Side chains at the interface of a minibinder and a YdiU family protein

A methionine lies on a helix of our target, a bacterial YdiU family protein, offering a flexible, nonpolar side chain amid charged neighbors. The site takes in that helix and a nearby strand, and the binder is a helical miniprotein of 70 residues.

Target sequence: MSNPLLSLNYEPAIQTLGGDYYDEVFAAEFPQHILRFRNDKLLPKIGLSPEDVKDEHFIEAFGKFHCVGPFLALRYHGYQFGQYNPYLGDGRGFLYGQVRGVNGELYDFGTKGSGRTPYSRSADGRLTLKGGVREVLAAEMLHRHGVRTSRCFSLIETGEGLWRGDEPSPTRSSVMVRFSSSHIRFGTFERLYYFKRPDLTKNC

Starting binder: SFSEFLEELLKEDSEFLKEFKEFLKEFLKDSGDDYFLEKLEKSSNPDDEIDLVLYVLAHDIGDDFFQTVS

Backbone model:
Amino acid sequence: MSNPLLSLNYEPAIQTLGGDYYDEVFAAEFPQHILRFRNDKLLPKIGLSPEDVKDEHFIEAFGKFHCVGPFLALRYHGYQFGQYNPYLGDGRGFLYGQVRGVNGELYDFGTKGSGRTPYSRSADGRLTLKGGVREVLAAEMLHRHGVRTSRCFSLIETGEGLWRGDEPSPTRSSVMVRFSSSHIRFGTFERLYYFKRPDLTKNC
Amino acid sequence: SFSEFLEELLKEDSEFLKEFKEFLKEFLKDSGDDYFLEKLEKSSNPDDEIDLVLYVLAHDIGDDFFQTVS
């Protein structure tokens, strides 16, 4: 069966800036894939209807990480020019892909808890289940109240036990895919402008 | 469904329920929703608290958020 999440208009937008801005990475493999949340309100933005996307499609794409292309750990992740940009993720994941939406907007699918990358802030590259739930709810509450934020597209429980000093351990774990308007092009251009000025203006 | 999963999680972990209840109170205070804020402050039965938390979330985020096809 064709998976609609794997058949989207994926676009190698960050790749057009050259390989200096990312490393190709692989996702962690997980013992379980229990879909806990899917954000069906986001599906129309990428040309999909909720009734045409099964839970198994989410699990295949965002739990098992069946590829549509290489996953990218961004070298200038999150802390550009001394400022944190939450639309680029938080360093516990990678760019899954970039999708051109129905209105012509470019969207980024970023992961969290999908394994270590060269830029991970978490030692194990993992996200607790409760941490994932907090992020799902906070993002939706902020969005509903008009605050511009990345939203959670999926949350999948992974079946691993995690040690965390601030809660009883082992604790349950999850992997998340976030959905945001592409900030990478604007943030990447600013990085090019401030750090590699003579060379970088030619590459933009 | 996500609401059934969230209910299970809140029943399982009373400290998470407390933390999330306080988060909701601060959010409602900032948005000026005194009705639900007062309801949350008066709730003392854990099962009633969980039902109220889920109700407030559905109201705040939208019912359709919790009614995704499974």
């Amino acid at each position: 069966m064709s998976n609609p999440l794997l058949s989207l208009n994926y676009e190698p937008a960050i790749q057009t800036l050259g390989g200096d801005y990312y490393d190709e990475v692989f996702a962690a493999e997980f013992p379980q894939h229990i879909l806990r949340f899917r954000n069906d309100k986001l599906l129309p933005k990428i040309g999909l209807s909720p009734e045409d996307v099964k839970d198994e499609h989410f699990i295949e794409a965002f739990g098992k990480f069946h590829c549509v292309g290489p996953f990218l750990a961004l070298r200038y992740h999150g802390y550009q020019f001394g400022q944190y940009n939450p639309y680029l993720g938080d360093g516990r994941g990678f760019l899954y892909g970039q999708v051109r939406g129905v209105n012509g907007e470019l969207y980024d699918f970023g992961t969290k808890g999908s394994g270590r990358t060269p830029y991970s802030r978490s030692a194990d590259g993992r996200l607790t289940l409760k941490g994932g739930v907090r992020e799902v709810l906070a993002a939706e509450m902020l969005h509903r109240h008009g605050v511009r934020t990345s939203r959670c597209f999926s949350l999948i429980e992974t079946g691993e036990g995690l040690w965390r000093g601030d809660e009883p351990s082992p604790t349950r774990s999850s992997v998340m895919v976030r959905f945001s308007s592409s900030h990478i092009r604007f943030g990447t251009f600013e990085r090019l402008y401030y750090f590699k000025r003579p060379d970088l203006t030619k590459n933009c | 469904s996500f609401s059934e999963f969230l209910e299970e999680l809140l029943k399982e972990d009373s400290e998470f329920l407390k933390e999330f209840k306080e988060f909701l109170k601060e959010f409602l205070k900032d948005s000026g929703d005194d009705y639900f804020l007062e309801k949350l402050e008066k709730s003392s039965n854990p099962d009633d608290e969980i039902d109220l938390v889920l109700y407030v979330l559905a109201h705040d985020i939208g019912d359709d958020f919790f009614q995704t096809v499974s």

Every statement about binding here rests on a computed assessment of a modelled structure, and nothing is measured. Each variant is compared with the parent sequence, the best design up to that point. Mutations always refer to the binder.

In the starting model, the binder's first two helices, its fourth helix and the loop after it cover a nonpolar strip formed by target Phe37, Leu129, Val133, Leu137 and Met141. Binder carboxylates pair with target Lys41, Lys130, Arg134 and Arg172 around the edges.

With D13N/F27L, predicted affinity falls. In the parent, Asp13 forms a salt bridge with target Lys130, and Phe27 rests on target Met141 and His145. Asparagine drops the charge and leucine the ring, so either could be responsible. The variant cannot be placed reliably, leaving its new contacts unknown.

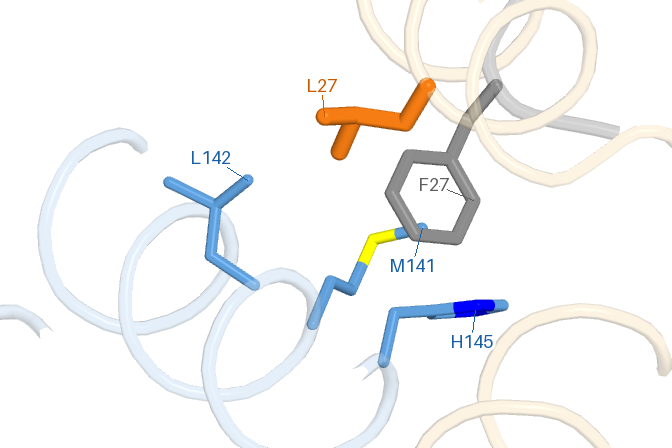
F27L beside target Met141, Leu142 and His145, with the old side chain gray, the new one orange and target residues blue. Dashes in these pictures mark polar contacts in a single prediction; the description keeps to bonds found in a majority of the models.

F5Y/I61M also comes out behind in the prediction. Phe5 lies against target Arg36, Leu129 and Val133, while Ile61 touches target Glu140 and Met141. Tyrosine may bring a hydroxyl into nonpolar surroundings, and methionine is floppier than isoleucine, but the modelled pose is too uncertain to check either idea.

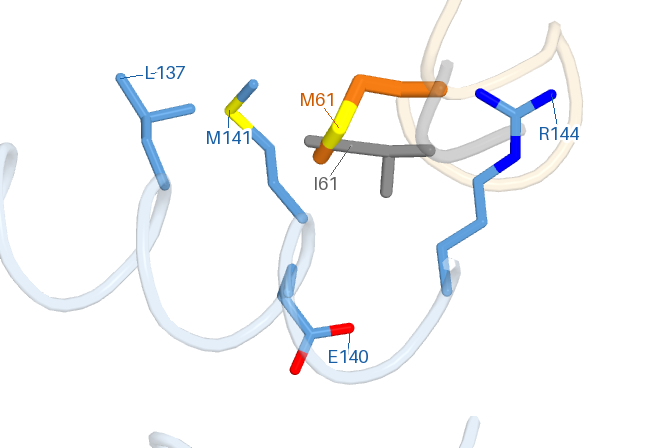
I61M near target Leu137, Glu140, Met141 and Arg144.

F5K/F20V/F23M/F65H brings a large predicted loss. Besides Phe5, it removes Phe20 from target Leu137, Phe23 from target Ala138 and Met141, and Phe65 from target Phe37 and Glu140. No dependable pose emerges, plausibly because so much of the nonpolar face changes at once.

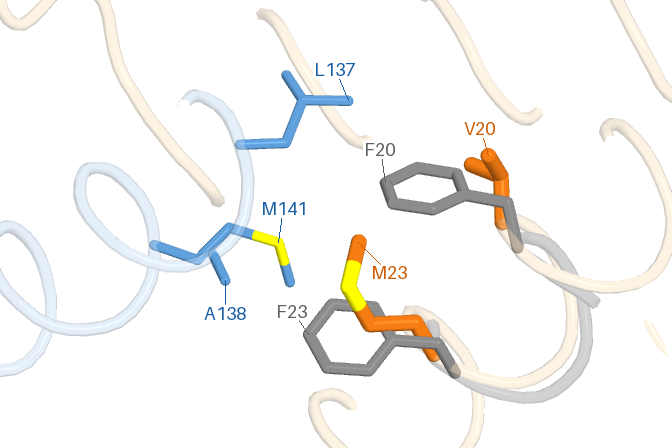
F23M and F20V laid onto the parent's pose, near target Leu137, Ala138 and Met141.

For F2Y/L9D/F16Q/F23H, predicted binding is much weaker. The parent's Phe2 sits on target Phe37 and Leu137, and both Leu9 and Phe16 cover target Lys130 and Val133. Every replacement is more polar, and burying polar groups costs their hydrogen bonds to water. That is a likely explanation, although the variant's position is unresolved.

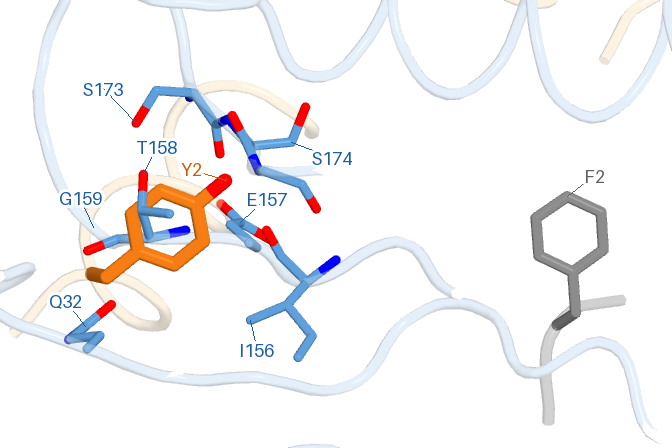
F2Y laid onto the parent's pose, with target residues including Gln32, Ile156, Glu157 and Val175.

F2R/F65I is inferior by the score. Arg2 finds no stable partner where phenylalanine met target Phe37 and Leu137, and Ile65 keeps target Phe37 but loses Glu140. Binder Phe66 now reaches target Phe37, Val133 and Val136, while the salt bridges from Glu12 to target Arg172 and from Asp64 to target Lys41 disappear. The interface seems to rearrange around the vacated patch without fully compensating.

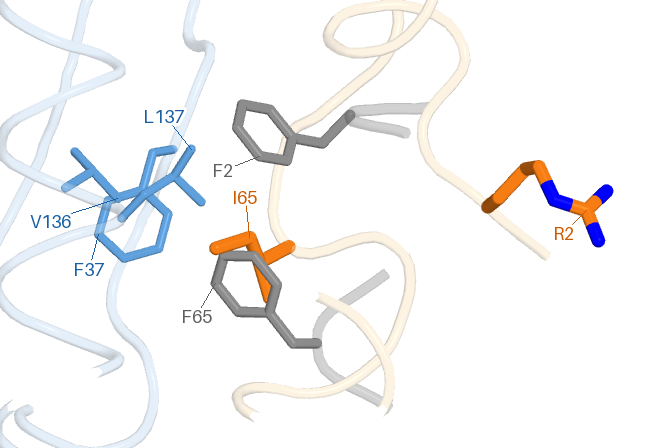
F65I and F2R near target Phe37, Val136 and Leu137, with the old binder laid onto the new pose.

Predicted affinity falls sharply with L9Q/F23M/F27I/F65R. Both rings that cover target Met141 are gone, and polar side chains replace those that met target Val133 and Phe37. The model offers no trustworthy arrangement, so lost nonpolar packing is only an inferred cause.

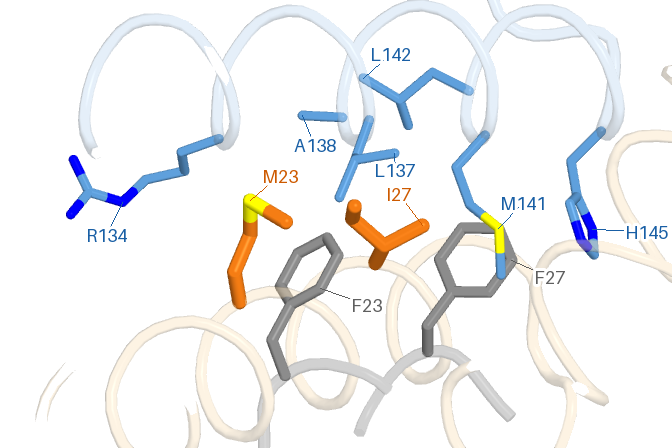
F27I and F23M near target Leu137, Ala138, Met141, Leu142 and His145.

E19Y/F20T/S31T/I61V leaves predicted binding essentially unchanged. Tyr19 lies against target Arg134 in place of a salt bridge, and Thr31 settles on target His145, which serine only grazed. Thr20 loses target Leu137, and Val61 keeps target Met141 but not Glu140. Binder Leu6 also leaves target Leu137, and Asp60 leaves target His145. Gains and losses may cancel, but evidently the prediction can hold up without Phe20.

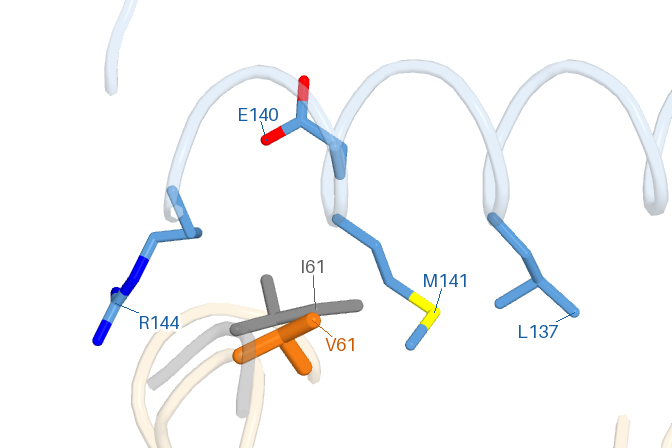
I61V near target Leu137, Glu140, Met141 and Arg144.

F2Q/E12A comes out far behind in the prediction. Glutamine is a poor chemical match for target Phe37 and Leu137, and alanine cannot reproduce the salt bridge from Glu12 to target Arg172. With no credible pose, we cannot divide the loss between them.

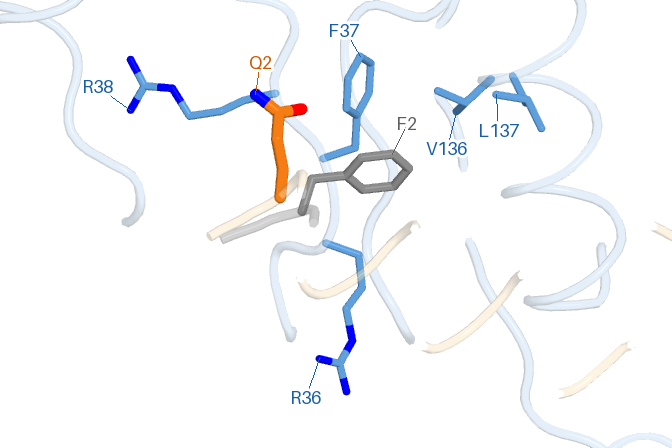
F2Q near target Arg36, Phe37, Arg38, Val136 and Leu137.

F5E/F65T gives another large predicted loss, and its placement is uncertain. Glutamate might seem suited to target Arg36, but position 5 also faces target Leu129 and Val133, where a charge is probably costly. Threonine meanwhile offers target Phe37 less nonpolar surface than Phe65 does.

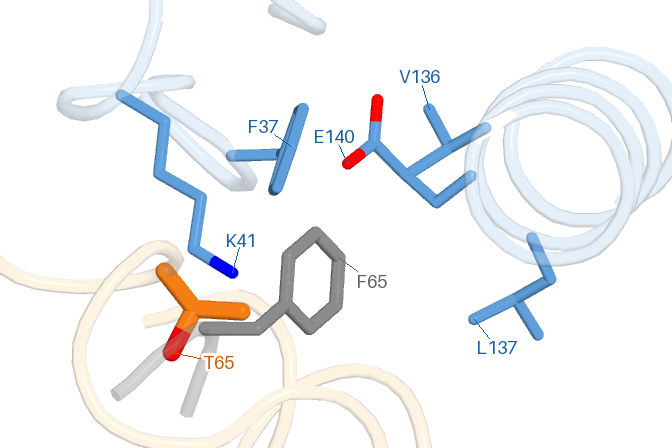
F65T laid onto the parent's pose, near target Phe37, Lys41, Val136, Leu137 and Glu140.

F20M/F65V gives a large predicted gain. Met20 only brushes target Leu137, and Val65 keeps target Phe37 while trading Glu140 for Lys41. Elsewhere, Glu19 adds packing against target Arg134, Thr68 reaches target Arg38, and His59 gains a backbone hydrogen bond to target Arg144, while Asp60 lets go of target His145. The smaller, still nonpolar side chains may let the binder settle differently, though neither mutation can be credited alone. This variant becomes the parent sequence.

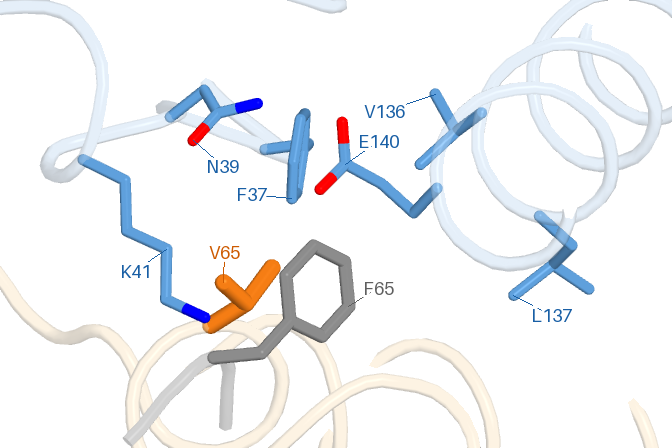
F65V near target Phe37, Lys41, Val136, Leu137 and Glu140.

Against this new parent, F16S/F27Y is far inferior by the score. Tyr27 retains its packing on target Met141 and His145 and adds a hydrogen bond to the histidine, and Met20 closes on target Leu137. Ser16, however, scarcely reaches target Lys130, whereas phenylalanine covered target Lys130, Val133 and Arg134. The newly acquired contacts of Glu19, His59 and Thr68 also vanish. Losing the ring at 16 is the likelier cause, and an added hydrogen bond clearly does not guarantee a predicted gain.

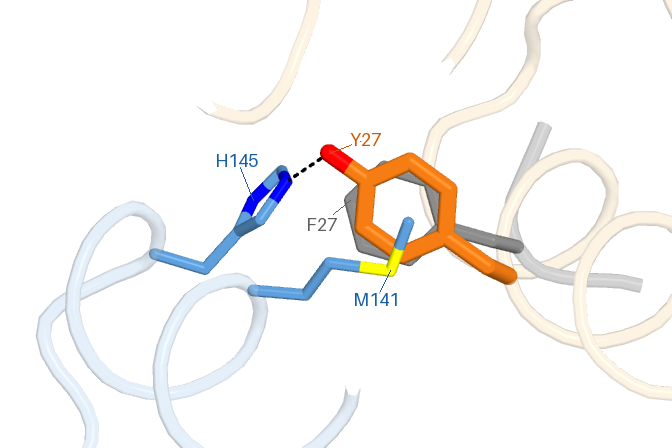
F27Y beside target Met141 and His145.

With L9A/D13K, predicted binding is much weaker. Leu9 makes only light contact with target Lys130, Val133 and Arg172 in this parent, and alanine is shorter still. Lys13 replaces the salt-bridge partner of target Lys130 with a like charge. Repulsion is a reasonable guess, but there is no reliable pose to confirm it.

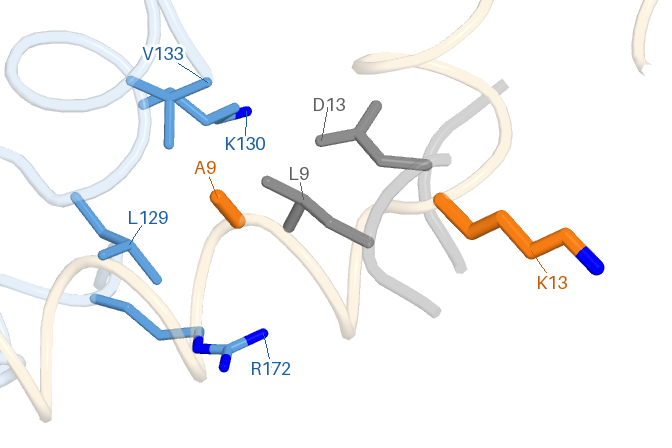
D13K and L9A laid onto the parent's pose, near target Leu129, Lys130, Val133 and Arg172.

F5Y/D13L/D64S/S70D lowers predicted affinity greatly and leaves the docking unsettled. It removes the carboxylates that pair with target Lys130 and Lys41, and again adds a hydroxyl at position 5. Ser70 hydrogen bonds to target Asp55 in the parent, so aspartate there may also bring like charges together.

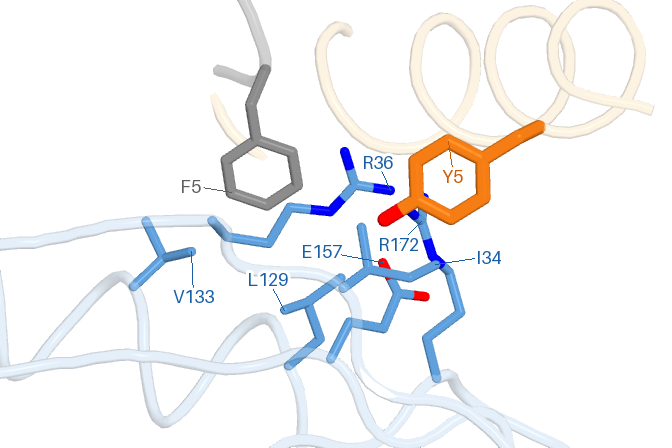
F5Y laid onto the parent's pose, near target Arg36, Leu129, Val133 and Arg172.

A large predicted loss follows F5Q/E12Q/E19D/S70K. Gln5 is polar where the parent covers target Leu129 and Val133, Gln12 lacks the charge for target Arg172, and Asp19 has less reach toward target Arg134. Lys70 could in principle pair with target Asp55, but the model is too doubtful to show whether it does.

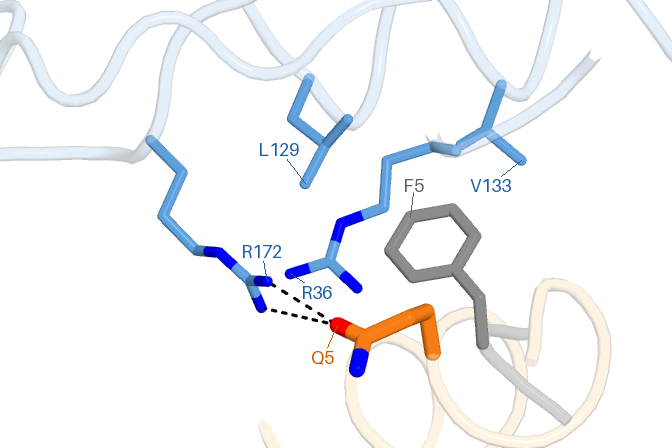
F5Q near target Arg36, Leu129, Val133 and Arg172.

F2L/E12D/F27L/S70E is far behind in the prediction too. Phe2 spans target Phe37, Val136 and Leu137 in this parent, and leucine there or at 27 keeps nonpolar character but covers less. Asp12 shortens the reach to target Arg172, and Glu70 puts an acid where serine met target Asp55. The pose is undetermined, but the result suggests that preserving chemical class is not always enough.

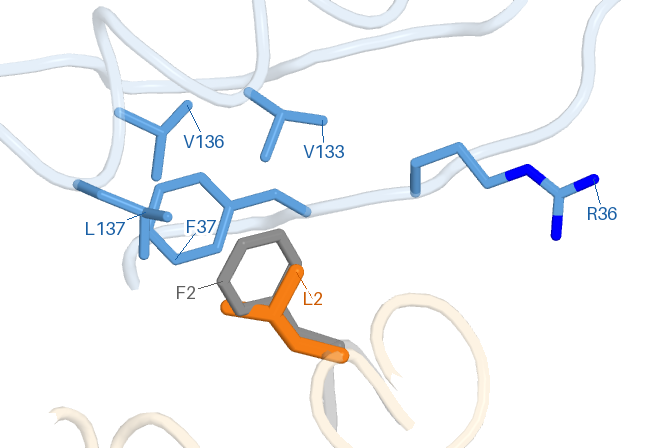
F2L near target Arg36, Phe37, Val133, Val136 and Leu137.

With F5L/E19W/D60I/V65F, predicted affinity rises. Leu5 keeps target Arg36 and Leu129 and gives up Val133, which binder Phe2 now reaches. Trp19 lies on target Arg134 in place of the salt bridge, a pairing that suits a broad ring and a flat guanidinium group. Ile60 offers target Met141 a nonpolar neighbor, although the backbone hydrogen bonds from positions 59 and 60 to target Arg144 are lost.

The restored Phe65 leaves target Lys41 and spreads over target Phe37, Val136, Leu137 and Glu140, so valine was evidently no requirement. Glu8 gains a salt bridge to target Arg172 and Leu9 settles on target Lys130, while Thr68 loses target Arg38 and Asp40. Better nonpolar coverage is a plausible joint explanation, and this variant becomes the parent sequence.

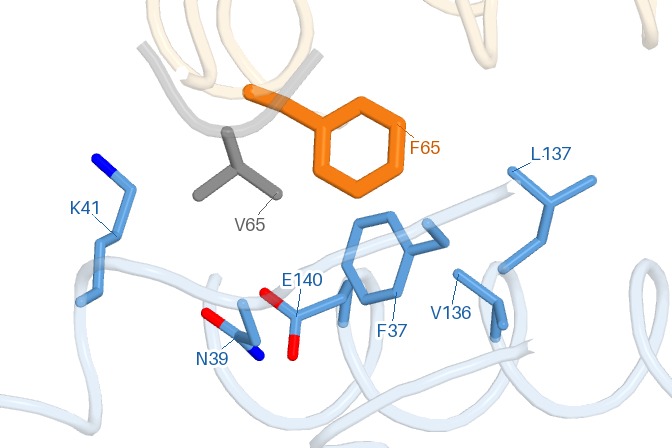
V65F near target Phe37, Lys41, Val136, Leu137 and Glu140.

E15Q/S31A is level with its parent by the score. Neither position holds a lasting contact with the target before or after mutation, which fits the indifference. The parent is retained.

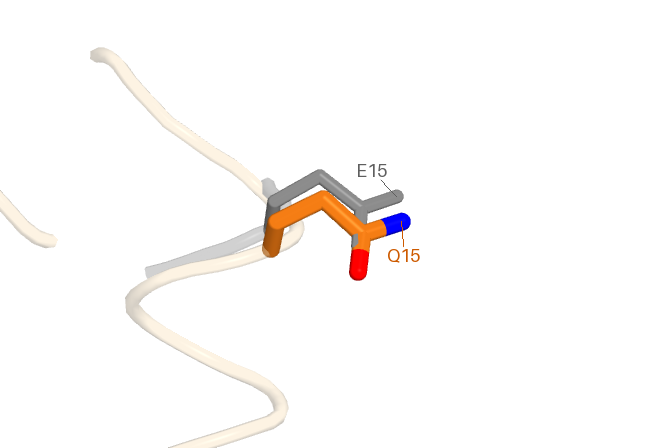
E15Q, with no target residue close enough to be drawn.

For F16Q/V69N, predicted binding is weaker. Gln16 still touches target Lys130 and adds a hydrogen bond to target Arg134, but Asn69 loses valine's contact with target Arg38, and binder Phe23 slips off target Leu137. The new polar contact apparently fails to repay the lost nonpolar packing.

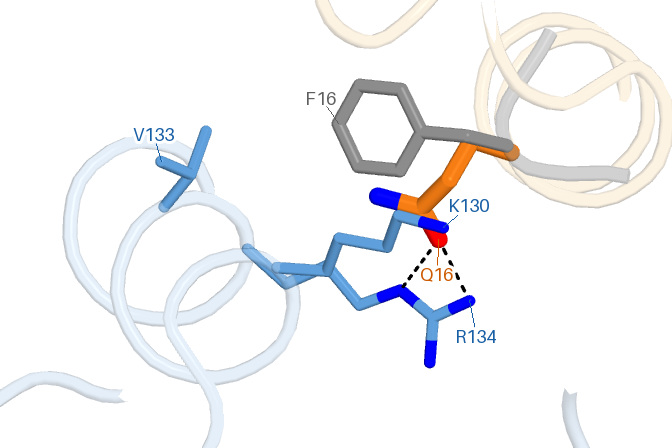
F16Q near target Lys130, Val133 and Arg134.

The best design overall therefore carries F5L/E19W/F20M/D60I relative to the start, with position 65 back at phenylalanine. Its predicted binding is much stronger than that of the starting binder, and its interface is modelled with confidence.

Final binder: SFSELLEELLKEDSEFLKWMKEFLKEFLKDSGDDYFLEKLEKSSNPDDEIDLVLYVLAHIIGDDFFQTVS

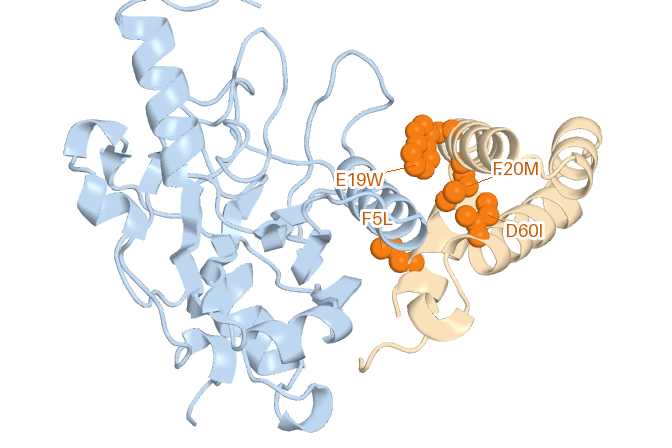
The whole final complex, with the target pale blue, the binder pale orange and the side chains that differ from the start as orange spheres.

What this target wants must be read from combinations, since no variant changes just one position. The predictions favor a continuous nonpolar face: Phe2 and Phe65 over target Phe37, Val136 and Leu137, Phe23 and Phe27 around target Met141, and Leu9 and Phe16 against target Lys130, with Leu9 also on Val133. Met20 and Leu57 meet target Leu137, while Ile60 and Ile61 complete the cover of target Met141. There is latitude in size, as leucine serves at 5, methionine at 20, and either valine or phenylalanine at 65.

At the rim, the predictions favor acids facing basic residues: Glu8 and Glu12 for target Arg172, Asp13 for target Lys130, and Asp64 for target Lys41. Target Arg134 accepts either glutamate or an aromatic ring at position 19. The changes to avoid, all associated with predicted losses, are polar or charged side chains at 2, 5, 9, 16 and 65, replacing the phenylalanines at 2, 23 and 27, and shortening, neutralizing or reversing the acids at 12 and 13.